# A helical minibinder against a DUF1330 domain

## The binding face

The starting design was a 66-residue minibinder that laid two helices across the β-sheet of a DUF1330 domain-containing protein from the Bacteroidota/Chlorobiota group. All structures and binding effects described here were computed rather than measured.

Target sequence: MKNYIITQFIFLNEGKEEDFLQYEEAVLPLLKNHNGLLRWRIRPDKENIIHPAGDEQPFEIHIVYFDSKDDFLAYKNDPERLKHTGLAESAVKKIILIESEGTNRNEK

Starting design: MTEEEKEELLEELEEIQEFNEEAIEKNFPEEEKGKVFSYLGYFFNQLKNIIRRNPDKLEDFEIVPQ

The two are predicted to dock like this:
Amino acid sequence: MKNYIITQFIFLNEGKEEDFLQYEEAVLPLLKNHNGLLRWRIRPDKENIIHPAGDEQPFEIHIVYFDSKDDFLAYKNDPERLKHTGLAESAVKKIILIESEGTNRNEK
Amino acid sequence: MTEEEKEELLEELEEIQEFNEEAIEKNFPEEEKGKVFSYLGYFFNQLKNIIRRNPDKLEDFEIVPQ
Repeated sequence: MKNYIITQFIFLNEGKEEDFLQYEEAVLPLLKNHNGLLRWRIRPDKENIIHPAGDEQPFEIHIVYFDSKDDFLAYKNDPERLKHTGLAESAVKKIILIESEGTNRNEK
Repeated sequence: MTEEEKEELLEELEEIQEFNEEAIEKNFPEEEKGKVFSYLGYFFNQLKNIIRRNPDKLEDFEIVPQ
């Protein structure tokens, strides 16, 4: 069930790929403790360019389903995830993050 | 993958793309929308094309959780 959907385009500082993957190894397993499901994890390569060569390419794209916005916020604020914030801040250049209320929008 | 599985996956992706487009319209500043729509459009088009043409490439991604 897709009640709250997080889509992220993740851009890394040059040379920080291993550090970011280390971060993910620590924090992605925590999703299941907060009703989160990593549905899509896409790493573009040269033959699967997500954006034209003149624009910055994301290192990885995520789509995560949460049962609710509160579950997403609980994951974000999980102390075990927060232990690794320094690693993410060092590795991540920017994120385009889209928060969507999937099936839960605008019901009268 | 079977044709039925392919169709279900494409339908899911089309639904998610629509949800993301609505969220961008609603929540992003006007000056940012074009770039964000562009990243979303490229991503979803490339992913749908892989599924339609060469779904075996999906094994190189963590696309479906177990």

On helix 1, Leu9 and Leu13 rested on target Trp40, Glu12 formed a salt bridge with target Arg39, and Asn20 hydrogen-bonded to target Thr7. Helix 2 set Tyr39 and Phe43 against a hydrophobic patch around target Phe9, and the C-terminal tail ran alongside target Arg41. Each step mutated the best design so far, the incumbent, and was compared with it.

## Helix contacts across the sheet

In step 1, the Glu12Asp+Leu13Phe+Tyr39Leu mutant looked like a step backward in predicted binding. Asp12 kept the salt bridge to target Arg39, and Phe13 reached target Ile42 as well as Trp40. Leu39, however, lost the tyrosine's packing on target His51 and Ile96 and its hydrogen bond to the target Glu56 backbone, a plausible cost that could not be separated from the other mutations.

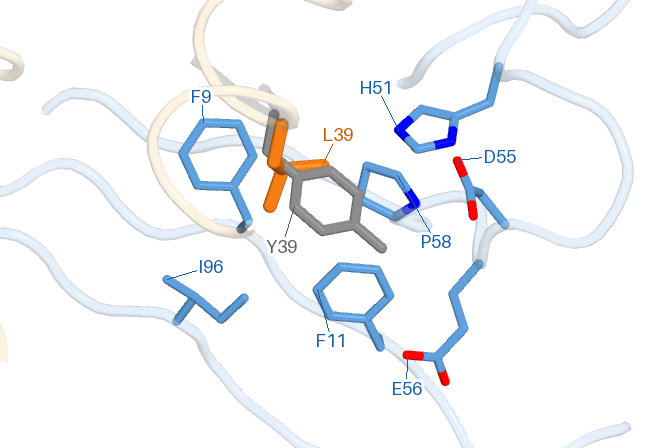
Tyr39Leu is shown with the old side chain in gray, the new one in orange, and target residues including Phe9, His51 and Ile96 in blue. Each close-up shows one of several predicted models, with close polar atoms joined by dashes; the text counts only contacts that most of the models share.

The predicted change for Glu12Tyr+Phe19Tyr+Tyr39Phe, in step 2, was a large decrease in binding. Tyr12 still hydrogen-bonded to target Arg39 but could not pair with its charge, and Tyr19 lost contact with target Arg105. Phe39 lacked the hydroxyl that had reached the target Glu56 backbone, and it also left target Phe9. Any of these losses may have contributed.

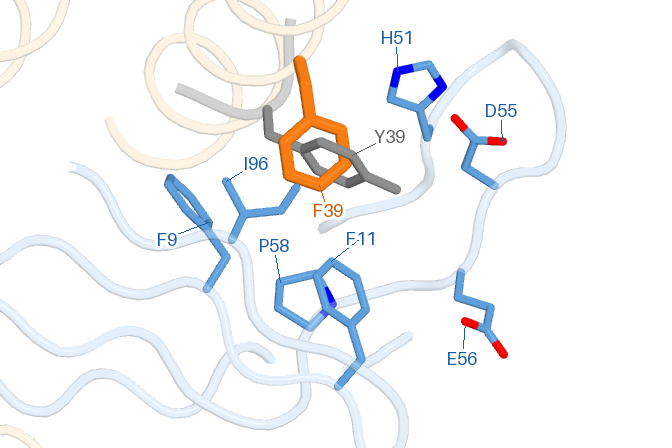
Tyr39Phe is shown with target Phe9, Phe11, His51 and Glu56.

For Ile24Asn+Tyr39Asn+Val64Asp, in step 3, the model expected binding to fall sharply. Asn24 gave up the packing on target Ile98, and Asp64 only grazed target Arg39. Asn39 hydrogen-bonded to target His51 but no longer covered target Phe11 or Ile96. Small polar groups were probably poor substitutes on this largely nonpolar surface.

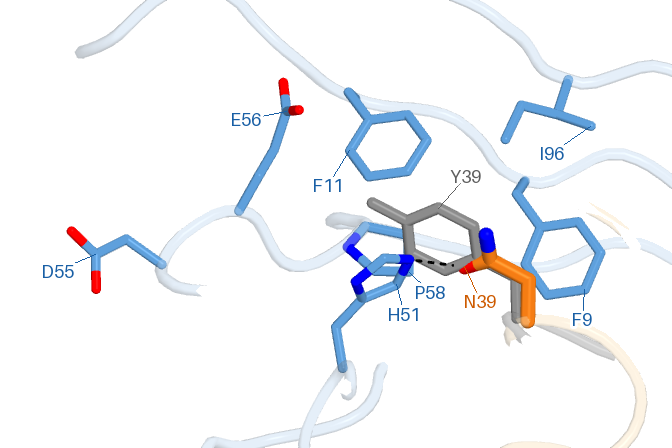
Tyr39Asn is shown with target Phe11, His51 and Ile96.

## The tail and the helix side chains

In step 4, Val64Glu looked neutral in the model. The valine's packing on target Arg39 disappeared, as did the neighboring Glu62's backbone bond to target Arg41. These tail contacts apparently contributed little, and the starting design remained the incumbent.

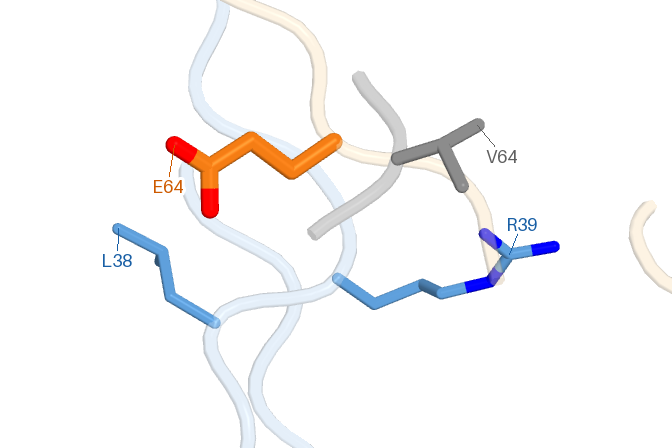
Val64Glu is shown with target Leu38 and Arg39.

Phe19Gly, in step 5, produced no appreciable change in predicted binding. The helix 1 ring had touched target Ile5, Gly102 and Arg105. Glycine retained the backbone hydrogen bond to target Ser100, and binder Ile16 picked up target Ile5, perhaps compensating for the missing ring.

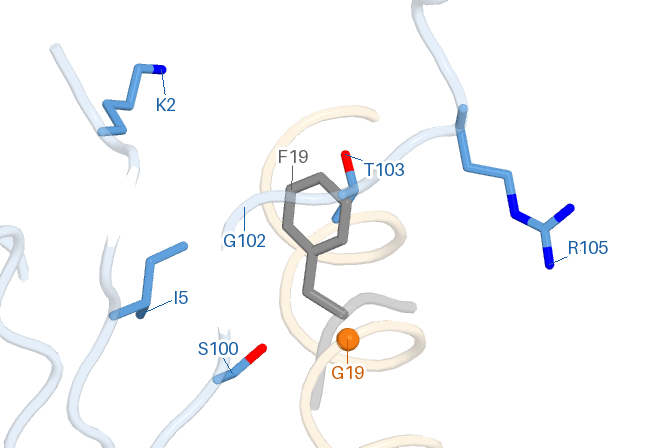
Phe19Gly is shown with target Ile5, Ser100, Gly102 and Arg105.

For Val36Ala+Ser38Asn+Phe43Ser, in step 6, binding was expected to hold. Ala36 withdrew from target Ile96 and Ile98, Asn38 found no stable partner, and Ser43 gave up close packing on target Phe9, Ile42 and Ile61. Binder Tyr39 gained contact with target Glu56 and Pro58, but the contacts did not explain why so much lost packing was tolerated.

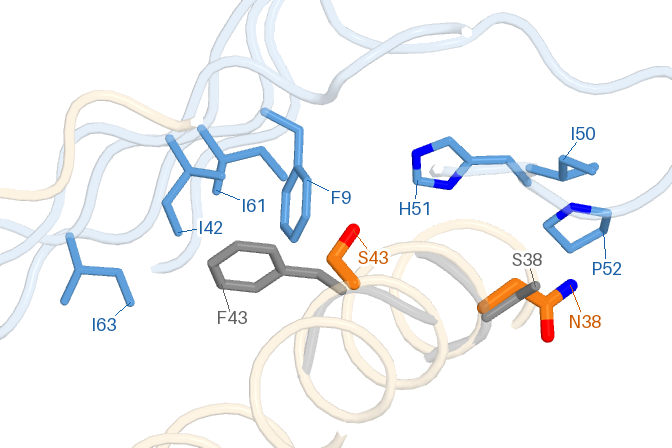
Phe43Ser and Ser38Asn are shown with target Phe9, Ile42, His51 and Ile61.

In step 7, Glu12Lys looked like a major setback for predicted binding. The glutamate had paired with target Arg39 and hydrogen-bonded to target Tyr65. Lysine lost both interactions and placed a positive charge beside the arginine. As the only mutation, it pointed directly to a preference for an acid here, consistent with step 2.

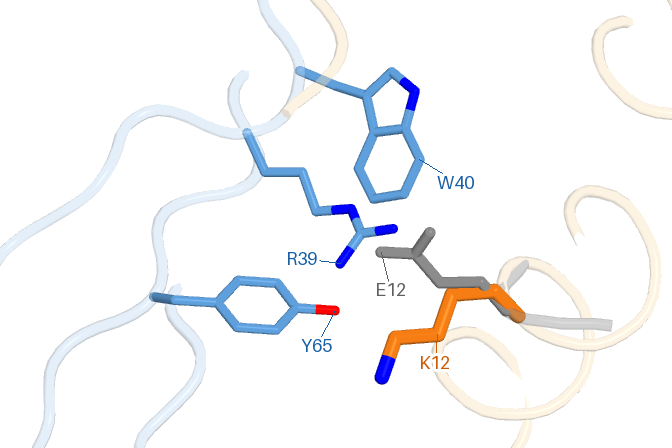
Glu12Lys is shown with target Arg39, Trp40 and Tyr65.

## The Arg41 strand and the rim of the interface

The computed effect of Glu62Leu, in step 8, was an increase in binding. The glutamate had formed a salt bridge and a backbone hydrogen bond with target Arg41, whereas leucine packed on target Trp40 and Ile42. Binder Ile63 took over the backbone bond to Arg41, and binder Phe61 gained one to target Arg43. Nonpolar packing at position 62 seemed to shift the tail into a better pairing with this strand, outweighing the lost salt bridge. This mutant became the incumbent.

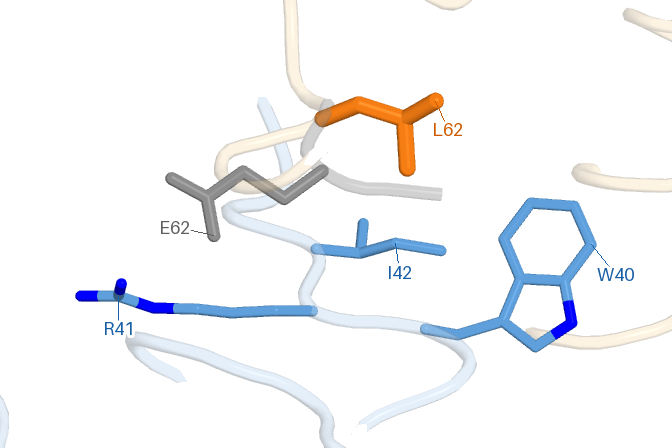
Glu62Leu is shown with target Trp40, Arg41 and Ile42.

For Phe19Leu+Asn20Glu+Leu40Phe, in step 9, the model expected binding to fall. Leu19 lost target Ile5 and the backbone bond to target Ser100. Glu20 added hydrogen bonds to that serine, and Phe40 spread from target Phe9 onto Thr7 and Ile98. The added contacts did not account for the decline, although two enlarged side chains near target Thr7 may have crowded the interface.

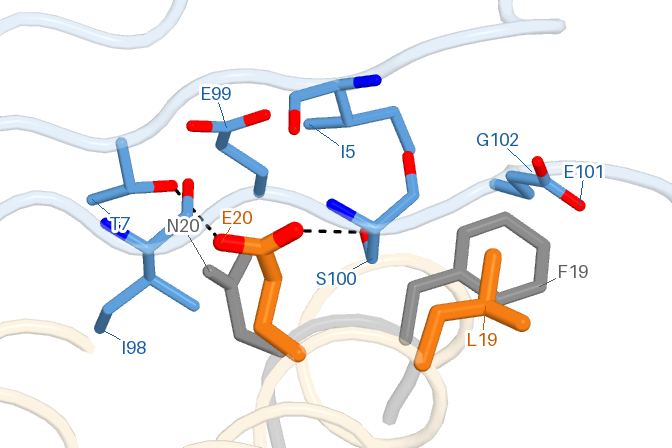
Asn20Glu and Phe19Leu are shown with target Ile5, Thr7, Ile98 and Ser100.

In step 10, the binder's Ile63Val mutation looked like neither a gain nor a loss in the model. Valine preserved the backbone bond to target Arg41 and the packing on target Arg41 and Arg43, so the extra methyl group of isoleucine seemed dispensable.

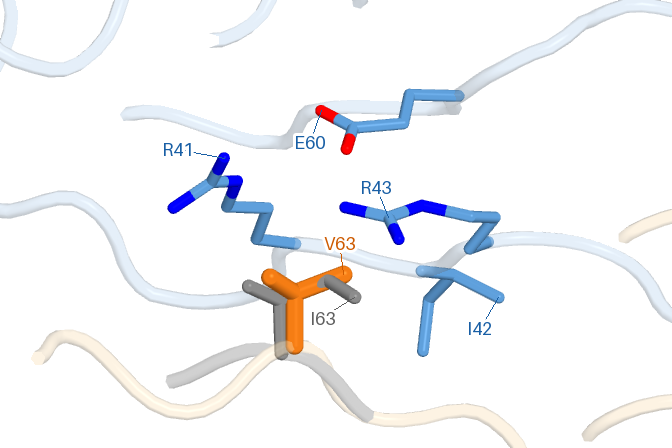
Binder Ile63Val is shown with target Arg41 and Arg43.

Phe19Ala, in step 11, left predicted binding about the same. Alanine lost the packing on target Ile5 and Gly102 and the backbone bond to target Ser100. Together with step 5, this suggested that position 19 did not need a large side chain.

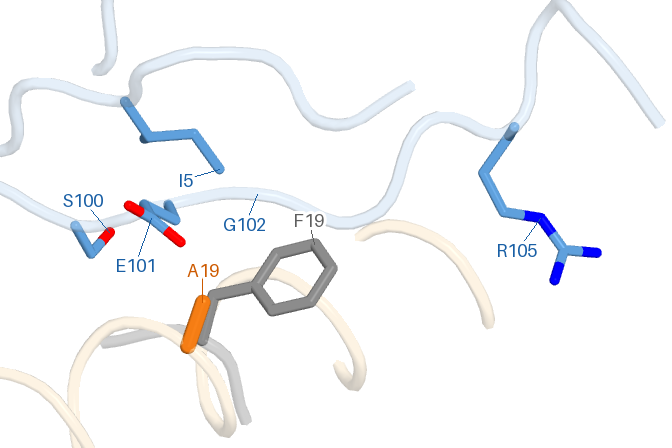
Phe19Ala is shown with target Ile5, Ser100 and Gly102.

For Ala23Asn+Lys35His+Ile63Glu, in step 12, binding was expected to weaken. Asn23 traded packing on target Ser100 for contact with target Ile98 and a hydrogen bond to the Glu99 backbone. His35 lost the lysine's salt bridge to target Asp55, while Glu63 kept its backbone pairing and gained a salt bridge to target Arg43. The new polar contacts may not have repaid the cost of shedding water, but no single mutation could be blamed.

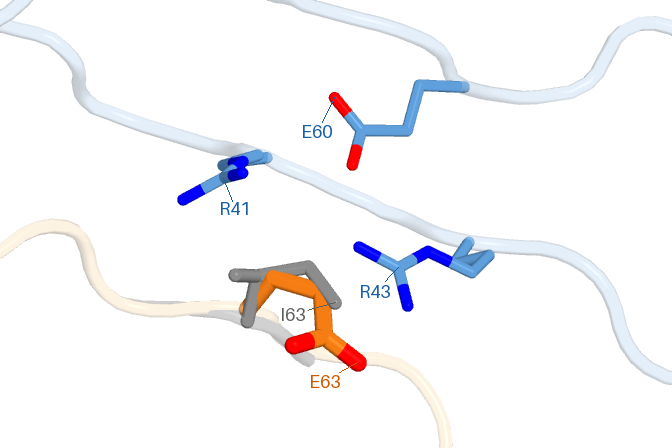
Binder Ile63Glu is shown with target Arg41, Arg43 and Glu60.

In step 13, Glu11Asp appeared to make no difference to modelled binding. Neither acid made lasting contact with the target from this helix 1 position, which probably explained the tolerance.

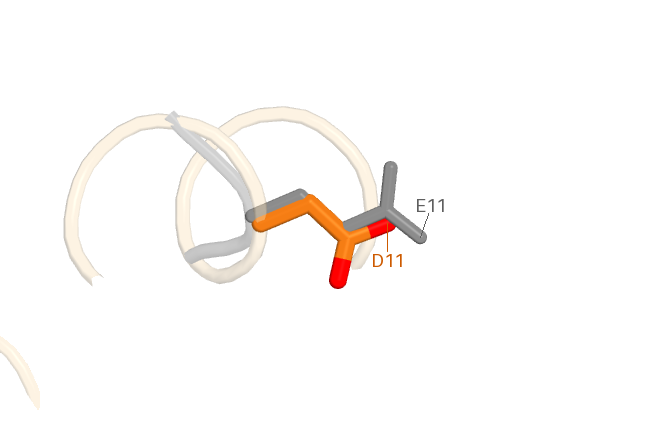
Glu11Asp is shown, with no target residue near enough to be drawn.

Gln66Arg, in step 14, brought no clear change in computed binding. The terminal glutamine had only brushed target Leu38 and Arg41, and arginine found no stable partner, as might be expected at a loose chain end.

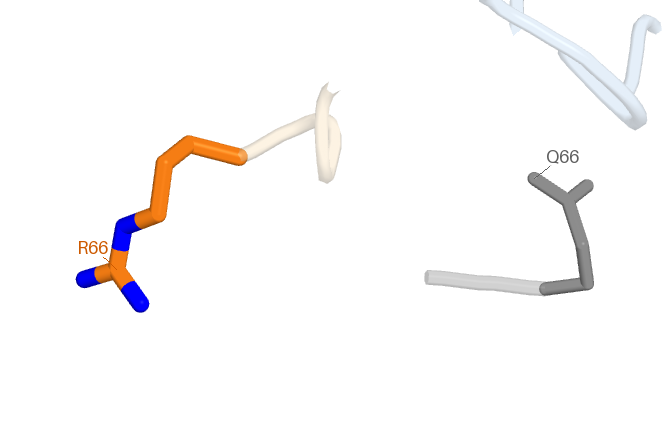
Gln66Arg is shown with the old binder laid onto the new pose and no target residue near enough to be drawn.

For Glu11Leu+Glu15Asp+Asn20Asp, in step 15, the model expected binding to rise. Leu11 packed on target Arg105 from a previously idle position, and Asp15 formed a salt bridge with the same arginine, replacing the glutamate's bridge to target Lys2. Asp20 kept the hydrogen bond to target Thr7 and added one to Ser100. Helix 1 thus seemed better anchored, although the credit could not be divided among the mutations. All three were carried into the new incumbent.

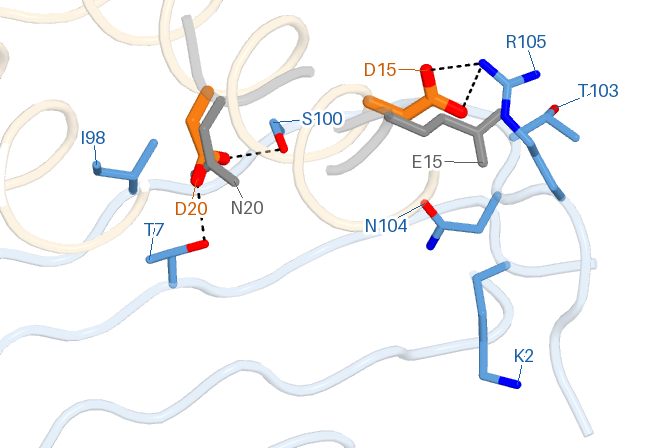
Asn20Asp and Glu15Asp are shown with target Lys2, Thr7, Ser100 and Arg105.

## The hydrophobic patches under helix 2 and the tail

In step 16, the Val36Ile+Tyr39Met+Ile50Met mutant looked like a loss in predicted binding. Ile36 kept target Ile96 but left Ile98, and Met50 lost the isoleucine's packing on target Ile49. Met39 remained on target Phe9, His51 and Ile96 but lost Phe11 and the bond to the Glu56 backbone. Every replacement of binder Tyr39 had lacked that bond, suggesting that it mattered, though none was tested alone.

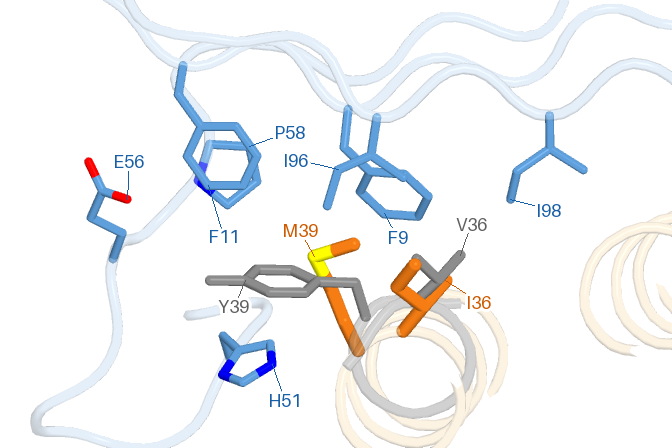
Tyr39Met and Val36Ile are shown with target Phe11, Glu56, Ile96 and Ile98.

The predicted effect of Phe43Val+Phe61Val+Ile63Val, in step 17, was a decrease in binding. Val43 kept target Phe9 and Ile61 but lost the ring's reach to target Pro44, Pro58 and Ile49 through His51. Val61 retained its backbone bond but left target Asp45 and Ile49. Since Ile63Val alone had been neutral, the missing rings were the likelier cause. Phe43Ser had been tolerated in step 6, however, so the cost may have come from position 61 or depended on the altered incumbent.

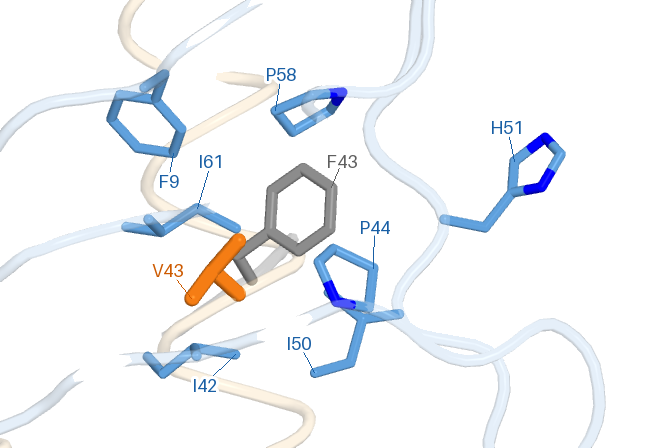
Phe43Val is shown with target Phe9, Pro44, His51, Pro58 and Ile61.

For Val36Ile+Tyr42Val+Leu62Trp, in step 18, binding was expected to hold. Ile36 again left target Ile98, while Val42 preserved the tyrosine's contacts with target His51 and Pro52. Trp62 extended from target Trp40 onto Arg39 and Ile42. The site appeared to accept a larger hydrophobic group, but the combination offered no net gain and was not retained.

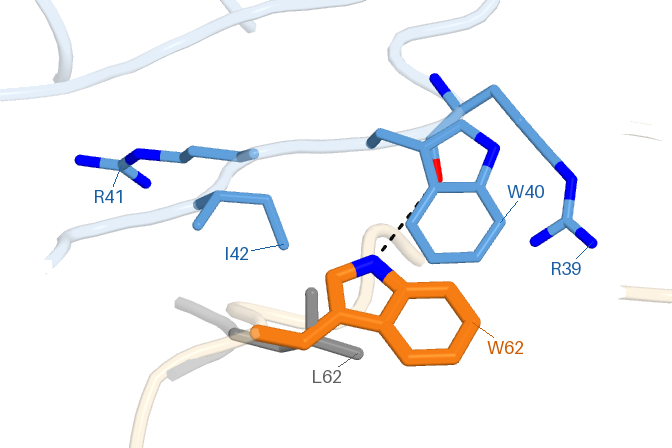
Leu62Trp is shown with target Arg39, Trp40 and Ile42.

## Features favored by the target

The best design came from step 15 and carried Glu11Leu+Glu15Asp+Asn20Asp+Glu62Leu. It was predicted to bind better than the starting design, with a confidently modelled interface.

Final design: MTEEEKEELLLELEDIQEFDEEAIEKNFPEEEKGKVFSYLGYFFNQLKNIIRRNPDKLEDFLIVPQ

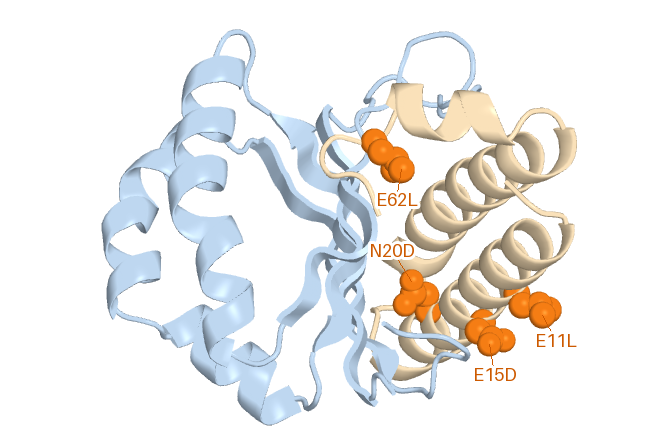
The whole final complex is shown with the target in pale blue, the binder in pale orange, and side chains that differ from the start as orange spheres.

The predictions most clearly favored an acid at binder position 12, facing target Arg39, and a hydrophobic residue at position 62, resting on target Trp40 while the flanking backbone paired with target Arg41 and Arg43. They also favored, as a set, Leu11 and Asp15 against target Arg105 and Asp20 between target Thr7 and Ser100.

Evidence from combined mutations supported keeping binder Tyr39, whose ring covered the patch around target Phe9 while its hydroxyl reached the Glu56 backbone. More tentatively, it supported nonpolar cover for target Ile98 and the aromatic pair at binder positions 43 and 61. Binder positions 19, 64 and 66 tolerated the single mutations tried. The predictions argued against a positive charge beside target Arg39, and against assuming that extra hydrogen bonds or salt bridges would by themselves improve binding.